The nanobody in these notes covers a surface of a GGDEF domain-containing protein from Vibrio fluvialis where beta strands, a short loop and neighbouring helices meet. Tyrosines and aliphatic side chains lie there alongside charged residues. Everything said here about binding, structures and outcomes alike, comes from computed predictions rather than measurements.

Target sequence: MRISLALIDVDNFKEINDTHGHVVGDDVLERISDIILSTLRSNDKAYRYGGEEILVSLAHCSLTDATTAMERVRANIGEHVFESEDAQLSVTVSIGIAAIEKNDISYRDVIDRADQLLYKAKQSGKNVVLY

Starting nanobody: QVQLQESGGGLVQPGGSLRLSCIASGRTSNLITMGWFRQVPGKERTFVSGITVFGDKAYYVNSVKGRFTISRDRAKNTVYLQMNSLKPEDTAVYYCAAQALLEDPDYWGQGTQVTVSS

This is the structural model for those sequences.
């Protein structure tokens, strides 16, 4: 089975909470999850993986196809205008993608590679997909 | 399948402490997160705290930061929630929850009651 994993992290989430409060921050996370799920196929799954991280599994998907799908997710989130009470804000995400490899011992190996790429995405300016 | 068993709930005075435990058993190799939710009667379950199985990254709802600490014993597939400085608003049924990669739906325990008396 060909599987790719993507780690998605909300850029500047601490700033969102500090500026607009944690209720707005929670609303942003919920809306981002909705956008991700609306973009995914029926065999793809999304998992809350940390405070502002979402793990996505992309079944029957080459790394190239996974990257195309995640770029669509990134763009859709970045183009969305988030609203809560009287606040309007733009939010971006950074994404790291890794495909399962023959020598992987467990899903930990794949998640670790995706996490390293996510870290690099955040260091390279955020709002990007790295694979 | 994964089974989750909570323990450690009880009655405590405001300002007191409790430690919840959750043991995961069964097919645990694909677990990616474990954590705690809580539910007050008549309301939906709400997130309290979670920890990633790979990397042990802890995360919390803001209302419990600084008071609650989540930790994991990898050898026993057990997650702990240390609850300090308890307040009456922490009164709820606490549920252990876990997510497994490529599995649907999430796994839930049966819940343990925490009551902070007023």
């Amino acid at each position: 089975m060909r599987i790719s994993l993507a780690l998605i992290d909300v850029d500047n989430f601490k700033e969102i909470n500090d500026t607009h409060g944690h209720v707005v921050g929670d609303d942003v996370l919920e809306r981002i999850s909705d956008i991700i799920l609306s973009t995914l196929r029926s065999n793809d799954k999304a998992y809350r993986y940390g405070g502002e991280e979402i793990l996505v599994s992309l079944a029957h998907c080459s790394l190239t196809d996974a990257t195309t799908a995640m770029e669509r997710v990134r763009a859709n989130i970045g183009e969305h205008v988030f609203e809560s009470e009287d606040a309007q804000l733009s939010v971006t995400v950074s994404i790291g993608i890794a495909a399962i490899e023959k020598n992987d011992i467990s899903y930990r190996d794949v998640i670790d590679r995706a996490d390293q790429l996510l870290y690099k995405a955040k260091q390279s300016g955020k709002n990007v997909v790295l694979y | 399948q994964v089974q989750l068993q909570e323990s450690g709930g009880g009655l405590v005075q405001p300002g007191g402490s409790l430690r919840l435990s959750c043991i995961a058993s069964g097919r645990t190799s694909n677990l990616i997160t474990m954590g705690w939710f809580r539910q007050v009667p008549g309301k939906e379950r709400t997130f309290v705290s979670g920890i990633t199985v790979f990397g042990d990254k802890a995360y919390y709802v803001n209302s419990v930061k600084g008071r609650f600490t989540i930790s994991r014993d990898r050898a026993k597939n057990t997650v702990y929630l240390q609850m300090n400085s308890l307040k009456p608003e922490d009164t709820a049924v606490y549920y252990c929850a876990a997510q497994a990669l490529l599995e649907d739906p999430d796994y839930w325990g049966q819940g343990t009651q925490v009551t902070v008396s007023s």

Numbering runs sequentially along each chain, without an antibody scheme. On the target, the strands carry Ile3, Leu5, Lys45, Tyr47, Glu53, Leu55 and Ser57, the loop runs from Tyr49 to Gly51, and a helix presents Tyr107, Arg108, Ile111, Asp112 and Asp115. The binder approaches mainly with its three variable loops, CDR1 to CDR3. Each candidate is compared with the baseline, the best design so far, which at first is the starting nanobody.

## Candidate 1: Q99L

The CDR3 replacement Q99L ranks lower than the baseline. Binder Gln99 rests against target Tyr47, whereas the leucine version has no reliable predicted position on the target. Leucine is similar in size but cannot form side-chain hydrogen bonds, so the polar amide or unbranched shape of glutamine may matter. Gln99 stays.

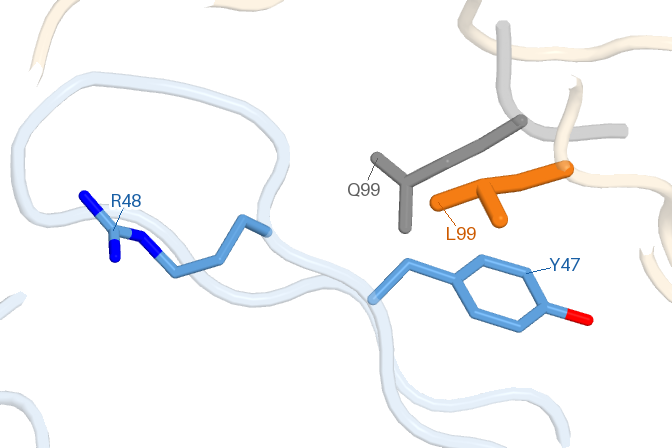
Q99L is shown with the old side chain in gray, the new one in orange, and target Tyr47 and Arg48 in blue. Throughout, dashed lines are the polar contacts of just the one model drawn; the description keeps to bonds found in a majority of the models.

## Candidate 2: I32E+L101K

I32E+L101K, spanning CDR1 and CDR3, ranks far lower. In the baseline, binder Ile32 touches target Tyr47, and binder Leu101 nestles among target Leu5, Tyr47 and Tyr107. With both charged, no convincing complex emerges. Burying a charge means stripping away its water, a likely cost here, although the two replacements cannot be judged separately. Neither is kept.

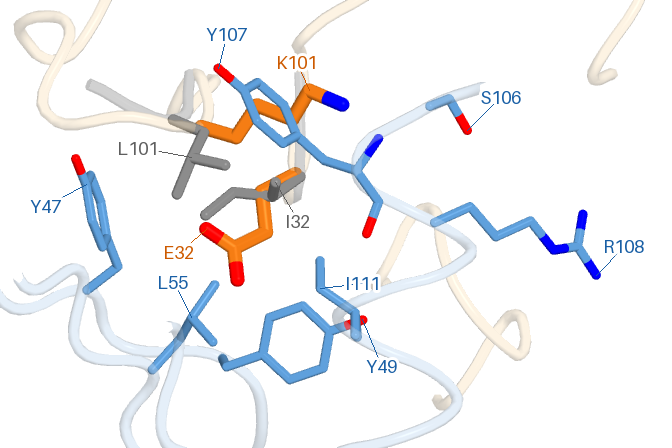
I32E+L101K is laid onto the earlier pose near target Tyr47, Leu55 and Tyr107.

## Candidate 3: E103S+D104Y

With E103S+D104Y in CDR3, the ranking is about the same. Binder Glu103 only grazes target Tyr47, and serine is similarly marginal beside target Lys45 and Tyr47. Tyrosine at binder position 104 lies against target Lys45, which the aspartate hardly reaches. The added contact brings no clear net benefit, and the baseline stands.

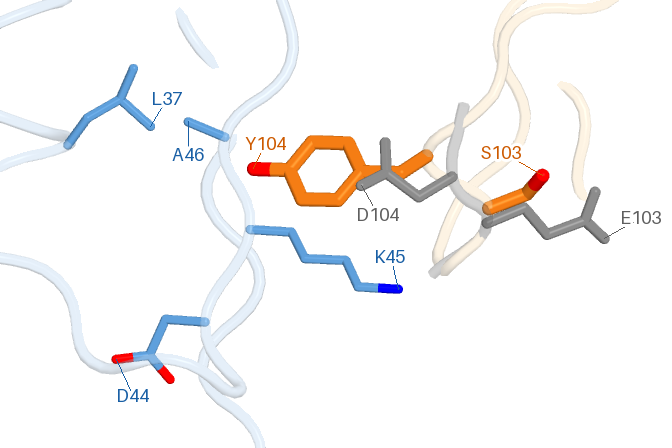
E103S+D104Y appears beside target Leu37, Asp44, Lys45 and Ala46.

## Candidate 4: P105D

P105D, further along CDR3, ranks level with the baseline. Neither proline nor aspartate makes a lasting contact with the target, which probably explains why a rigid ring can give way to a charged side chain with so little effect. The replacement is not carried forward.

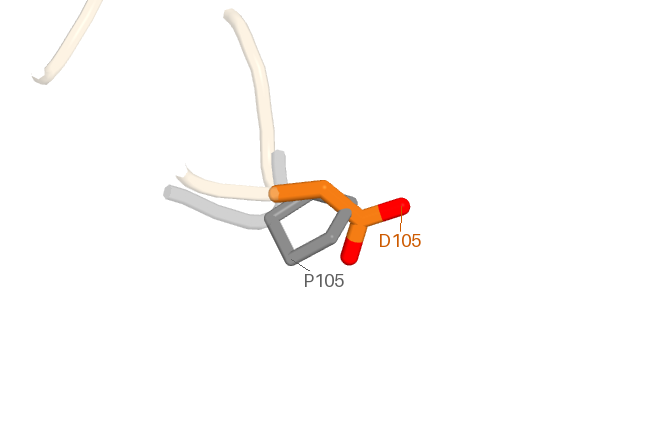
P105D is shown with no target residue close enough to draw.

## Candidate 5: N30L

In CDR1, N30L ranks far lower. Binder Asn30 sits against Tyr107 on the target helix, and with leucine the nanobody can no longer be placed with confidence. An aromatic neighbour does not necessarily call for a hydrophobic partner. The flat, polar amide may fit better or help shape the loop, though the contacts do not settle this. Asn30 remains.

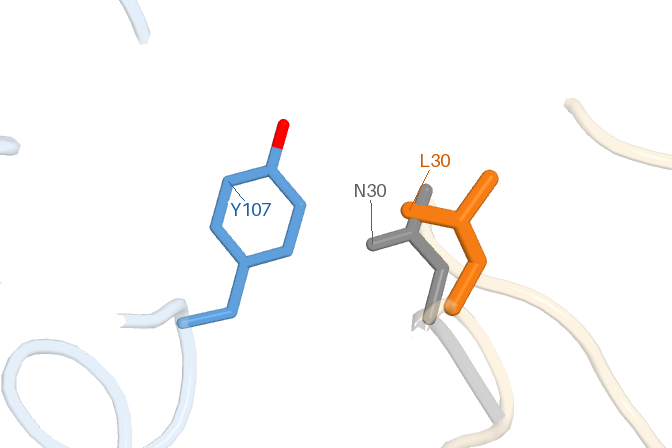
N30L is superimposed on the earlier pose beside target Tyr107.

## Candidate 6: F54D+Q99W

The pair F54D+Q99W ranks much lower. In CDR2, binder Phe54 lies against target Arg108 and Ile111 and has a backbone hydrogen bond with target Tyr49, while binder Gln99 meets target Tyr47. The candidate yields no dependable arrangement. Lost nonpolar packing at 54, crowding by tryptophan at 99, or both could be responsible. Both replacements are dropped.

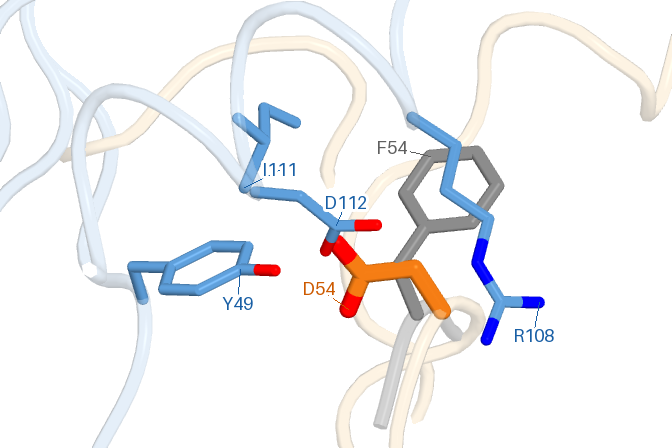
F54D is laid onto the earlier pose among target Tyr49, Arg108, Ile111 and Asp112.

## Candidate 7: L102F

In CDR3, L102F ranks higher. Binder Leu102 contacts target Ile3 and forms a backbone hydrogen bond with target Tyr47. Phenylalanine preserves both and also reaches target Ser57 and Tyr107. Its larger, flat ring seems to fill space between the strands and the helix that leucine leaves open. This candidate becomes the baseline.

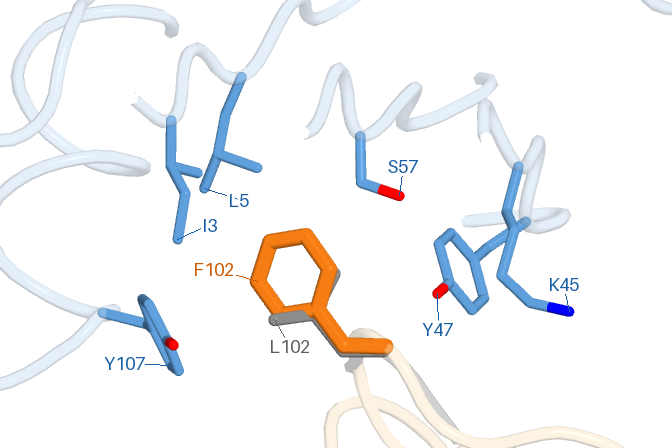
L102F is shown with target Ile3, Tyr47, Ser57 and Tyr107.

## Candidate 8: F102Y

At the same position, F102Y ranks lower. Tyrosine touches the same target residues, Ile3, Ser57 and Tyr107, and retains the backbone hydrogen bond with target Tyr47, so the contacts do not explain the drop. One possibility is that the added hydroxyl sheds water without finding a good partner. Phe102 stays.

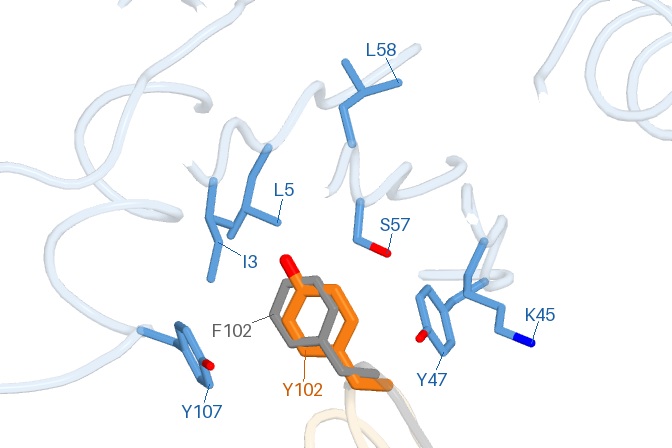
F102Y appears among target Ile3, Tyr47, Ser57 and Tyr107.

## Candidate 9: I32K+D104A

I32K+D104A, in CDR1 and CDR3, ranks far lower. In the current baseline, binder Ile32 leans on target Tyr47, and binder Asp104 forms a salt bridge with target Lys45. After the replacements, the docking is uncertain. Candidate 3 gives up Asp104 without harm, which casts suspicion on the charge at 32, but that comparison involves a baseline without the salt bridge. Neither replacement is adopted.

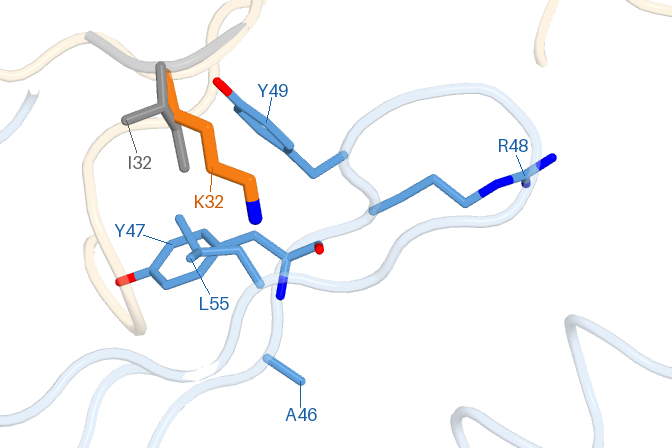
I32K is overlaid on the earlier pose near target Tyr47, Tyr49 and Leu55.

## Candidate 10: F54V+Y59F

The CDR2 pair F54V+Y59F ranks higher. Binder Val54 keeps the packing against target Arg108 and Ile111 and adds Asp112, although the backbone hydrogen bond with target Tyr49 disappears. Binder Phe59 covers target Tyr49 as well as Gly50 and Gly51, which the tyrosine already touches.

Elsewhere, binder Val53 comes against target Arg108, and binder Arg74 no longer sits close to that like charge. CDR2 may therefore settle more comfortably, but neither replacement can take the credit alone. Both enter the baseline.

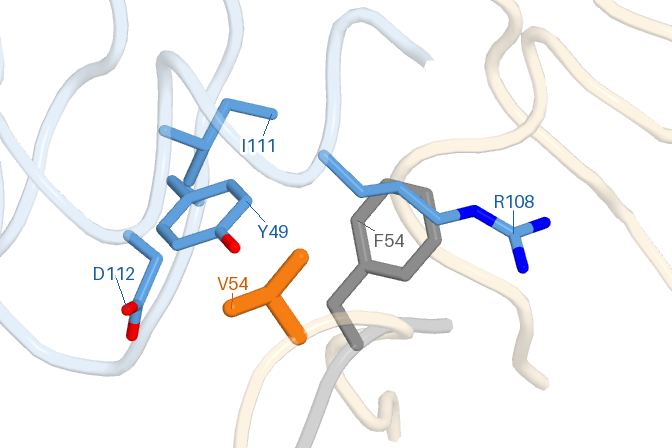
F54V is shown beside target Tyr49, Arg108, Ile111 and Asp112.

## Candidate 11: F59W

With F59W in CDR2, the design ranks higher. Tryptophan meets the same target loop residues as phenylalanine: Tyr49, Gly50 and Gly51. Since the partners are unchanged, the gain may come from how fully they are covered. Glycines leave the backbone exposed, and a broad indole ring can lie closely over it. Trp59 is carried forward.

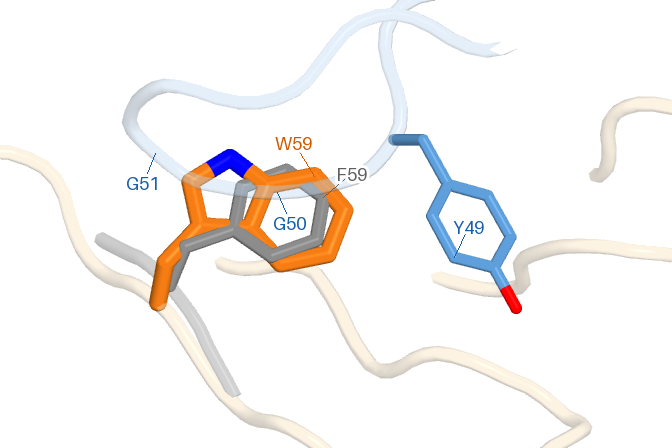
F59W appears next to target Tyr49, Gly50 and Gly51.

## Candidate 12: L101H+E103N

L101H+E103N, both in CDR3, ranks much lower. Binder Leu101 fits against target Leu5, Tyr47 and Tyr107, while binder Glu103 merely brushes target Lys45 and Tyr47. The altered nanobody finds no trustworthy placement. Because position 103 tolerates serine in candidate 3, polar histidine in the hydrophobic cluster is the likelier cause, though it is not tested alone. The baseline holds.

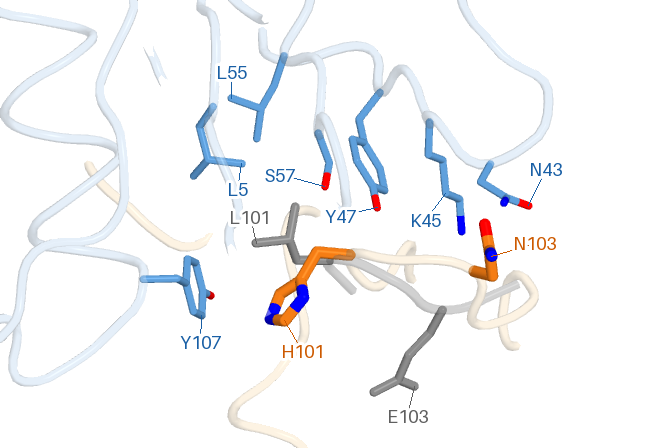
L101H+E103N is shown with target Leu5, Lys45, Tyr47 and Tyr107.

## Candidate 13: T52K

The CDR2 replacement T52K leaves the ranking essentially unchanged. Like threonine, binder Lys52 contacts target Tyr49, and it adds a salt bridge with target Glu53. Binder Ile32 also reaches target Tyr49, and framework Asn62 gains a hydrogen bond to target His22.

However, binder Lys57 loses its salt bridges with target Glu53 and Asp115, and binder Val54 leaves target Ile111. One lysine apparently takes over the other's partner, and the gains and losses seem to cancel. Thr52 is retained.

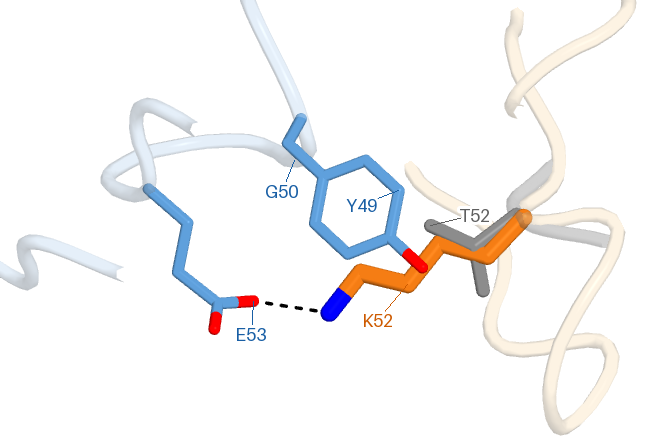
T52K is drawn beside target Tyr49, Gly50 and Glu53.

## Candidate 14: T52Y

At the same site, T52Y ranks far lower. The threonine's packing against target Tyr49 gives way to a glancing contact with target Glu53. Binder Val53 also loses target Arg108, although binder Asp104 gains packing against target Lys45. Since the long, flexible lysine is tolerated, the trouble is probably the ring's rigid bulk. The replacement is discarded.

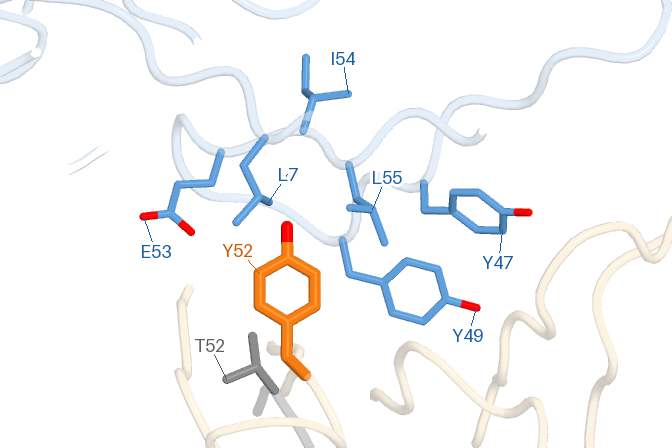
T52Y appears near target Tyr47, Tyr49, Glu53 and Leu55.

## Candidate 15: S29R

In CDR1, S29R ranks about even with the baseline. Serine and arginine both only skim target Arg108. Two nearby arginines might be expected to repel, but at the edge of the interface the new side chain presumably has room to turn toward water. Ser29 stays in the binder.

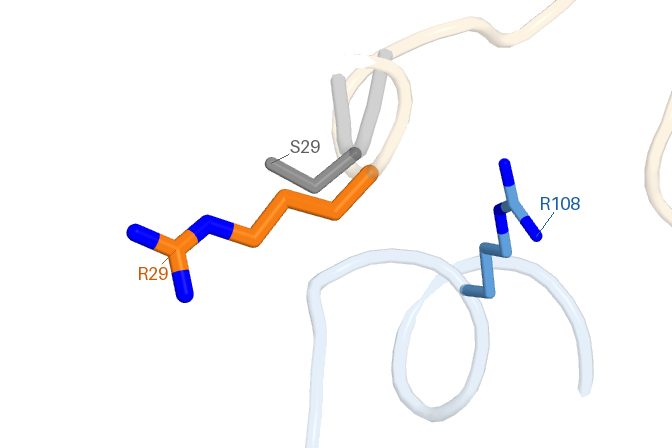
S29R is shown with target Arg108.

## Candidate 16: T28I

T28I, also in CDR1, makes no appreciable difference to the ranking. Binder Thr28 has only a faint contact with target Arg108, while Ile28 forms a backbone hydrogen bond with it. Such a bond does not use the new side chain and, if exposed, may simply substitute for one with water. The baseline is unchanged.

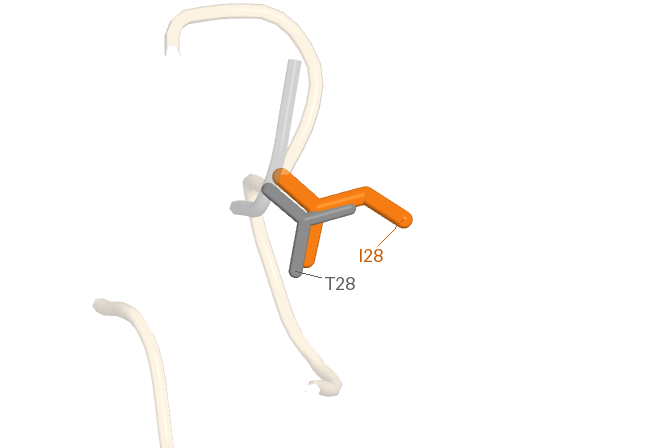
T28I is drawn without target residues, none being near enough to include.

## Candidate 17: L101R

The single CDR3 replacement L101R ranks far lower. Leucine lies among target Leu5, Tyr47 and Tyr107, whereas arginine leaves the complex without a well-defined predicted geometry. This isolates position 101, as candidates 2 and 12 do not. All three results fit the inference that this site favors a compact hydrophobic side chain over a charged or polar one. Leu101 remains.

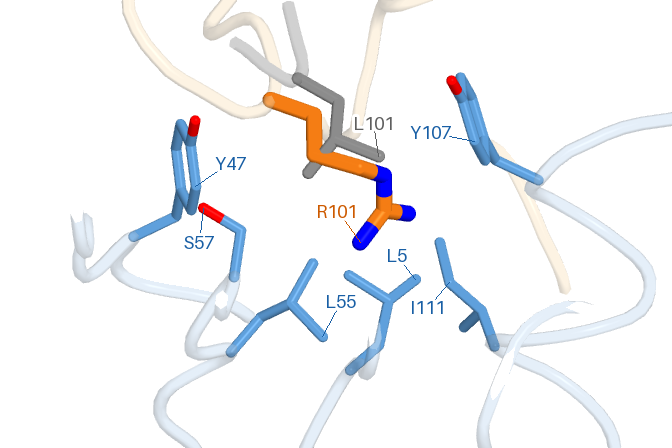
L101R is laid onto the earlier pose among target Leu5, Tyr47, Leu55 and Tyr107.

## Candidate 18: V54E

In CDR2, V54E ranks on a par with the baseline. Valine touches target Arg108, Ile111 and Asp112; glutamate keeps only Arg108 but forms a salt bridge with it. Binder Asp104 gains packing against target Lys45, while binder Asn30, Ile32 and Val53 lose target Tyr107, Leu55 and Arg108, respectively. The charge pair appears to offset the lost packing and no more. Val54 is kept.

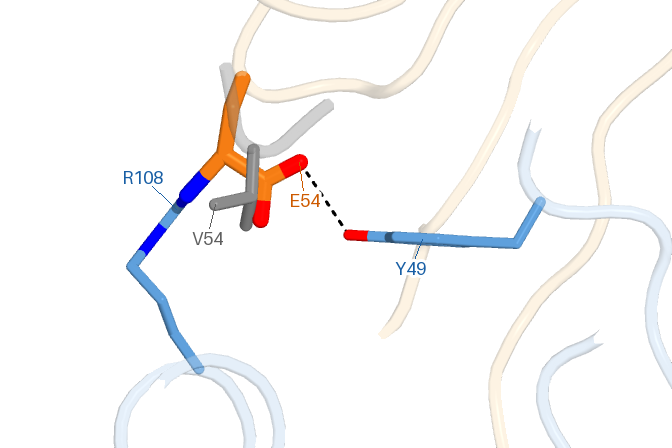
V54E is shown near target Tyr49 and Arg108, with the old binder laid onto the new pose.

## The resulting design

The best design overall is candidate 11. It carries F54V+Y59W+L102F relative to the starting nanobody, ranks far higher than that design, and has a confidently predicted interface.

Final nanobody: QVQLQESGGGLVQPGGSLRLSCIASGRTSNLITMGWFRQVPGKERTFVSGITVVGDKAWYVNSVKGRFTISRDRAKNTVYLQMNSLKPEDTAVYYCAAQALFEDPDYWGQGTQVTVSS

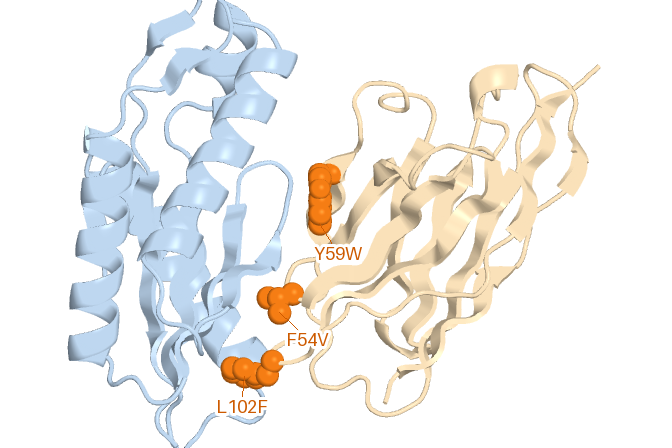
The whole final complex shows the target in pale blue, the binder in pale orange, and side chains that differ from the start as orange spheres.

The predictions favor a hydrophobic centre supplied by CDR3. Binder position 101 suits leucine, set against target Leu5, Tyr47 and Tyr107. Position 102 prefers phenylalanine to leucine or tyrosine, with its ring reaching target Ile3, Ser57 and Tyr107. Binder Ile32 extends this patch over target Tyr47 and Leu55, although the evidence against charge there comes only from paired replacements.

Beside the centre, the favored design keeps two amides: binder Asn30 against target Tyr107, and binder Gln99 against target Tyr47 with a hydrogen bond to the backbone of target Arg48. In CDR2, it places a broad aromatic at 59 over the target's glycine loop, a small threonine at 52 against target Tyr49, and valines at 53 and 54 against the helix. Lysine at 52 and glutamate at 54 are tolerated, each finding an opposite charge. Salt bridges link binder Lys57 to target Glu53 and Asp115, and binder Asp104 to target Lys45, while binder positions 28, 29 and 103 to 105 show room for variation.

The predictions argue against charge in the hydrophobic centre, leucine in place of either amide, a hydroxyl on the ring at 102 and a bulky ring at 52. They favor close nonpolar coverage of the target's strands and loop, with the neighbouring polar contacts left intact.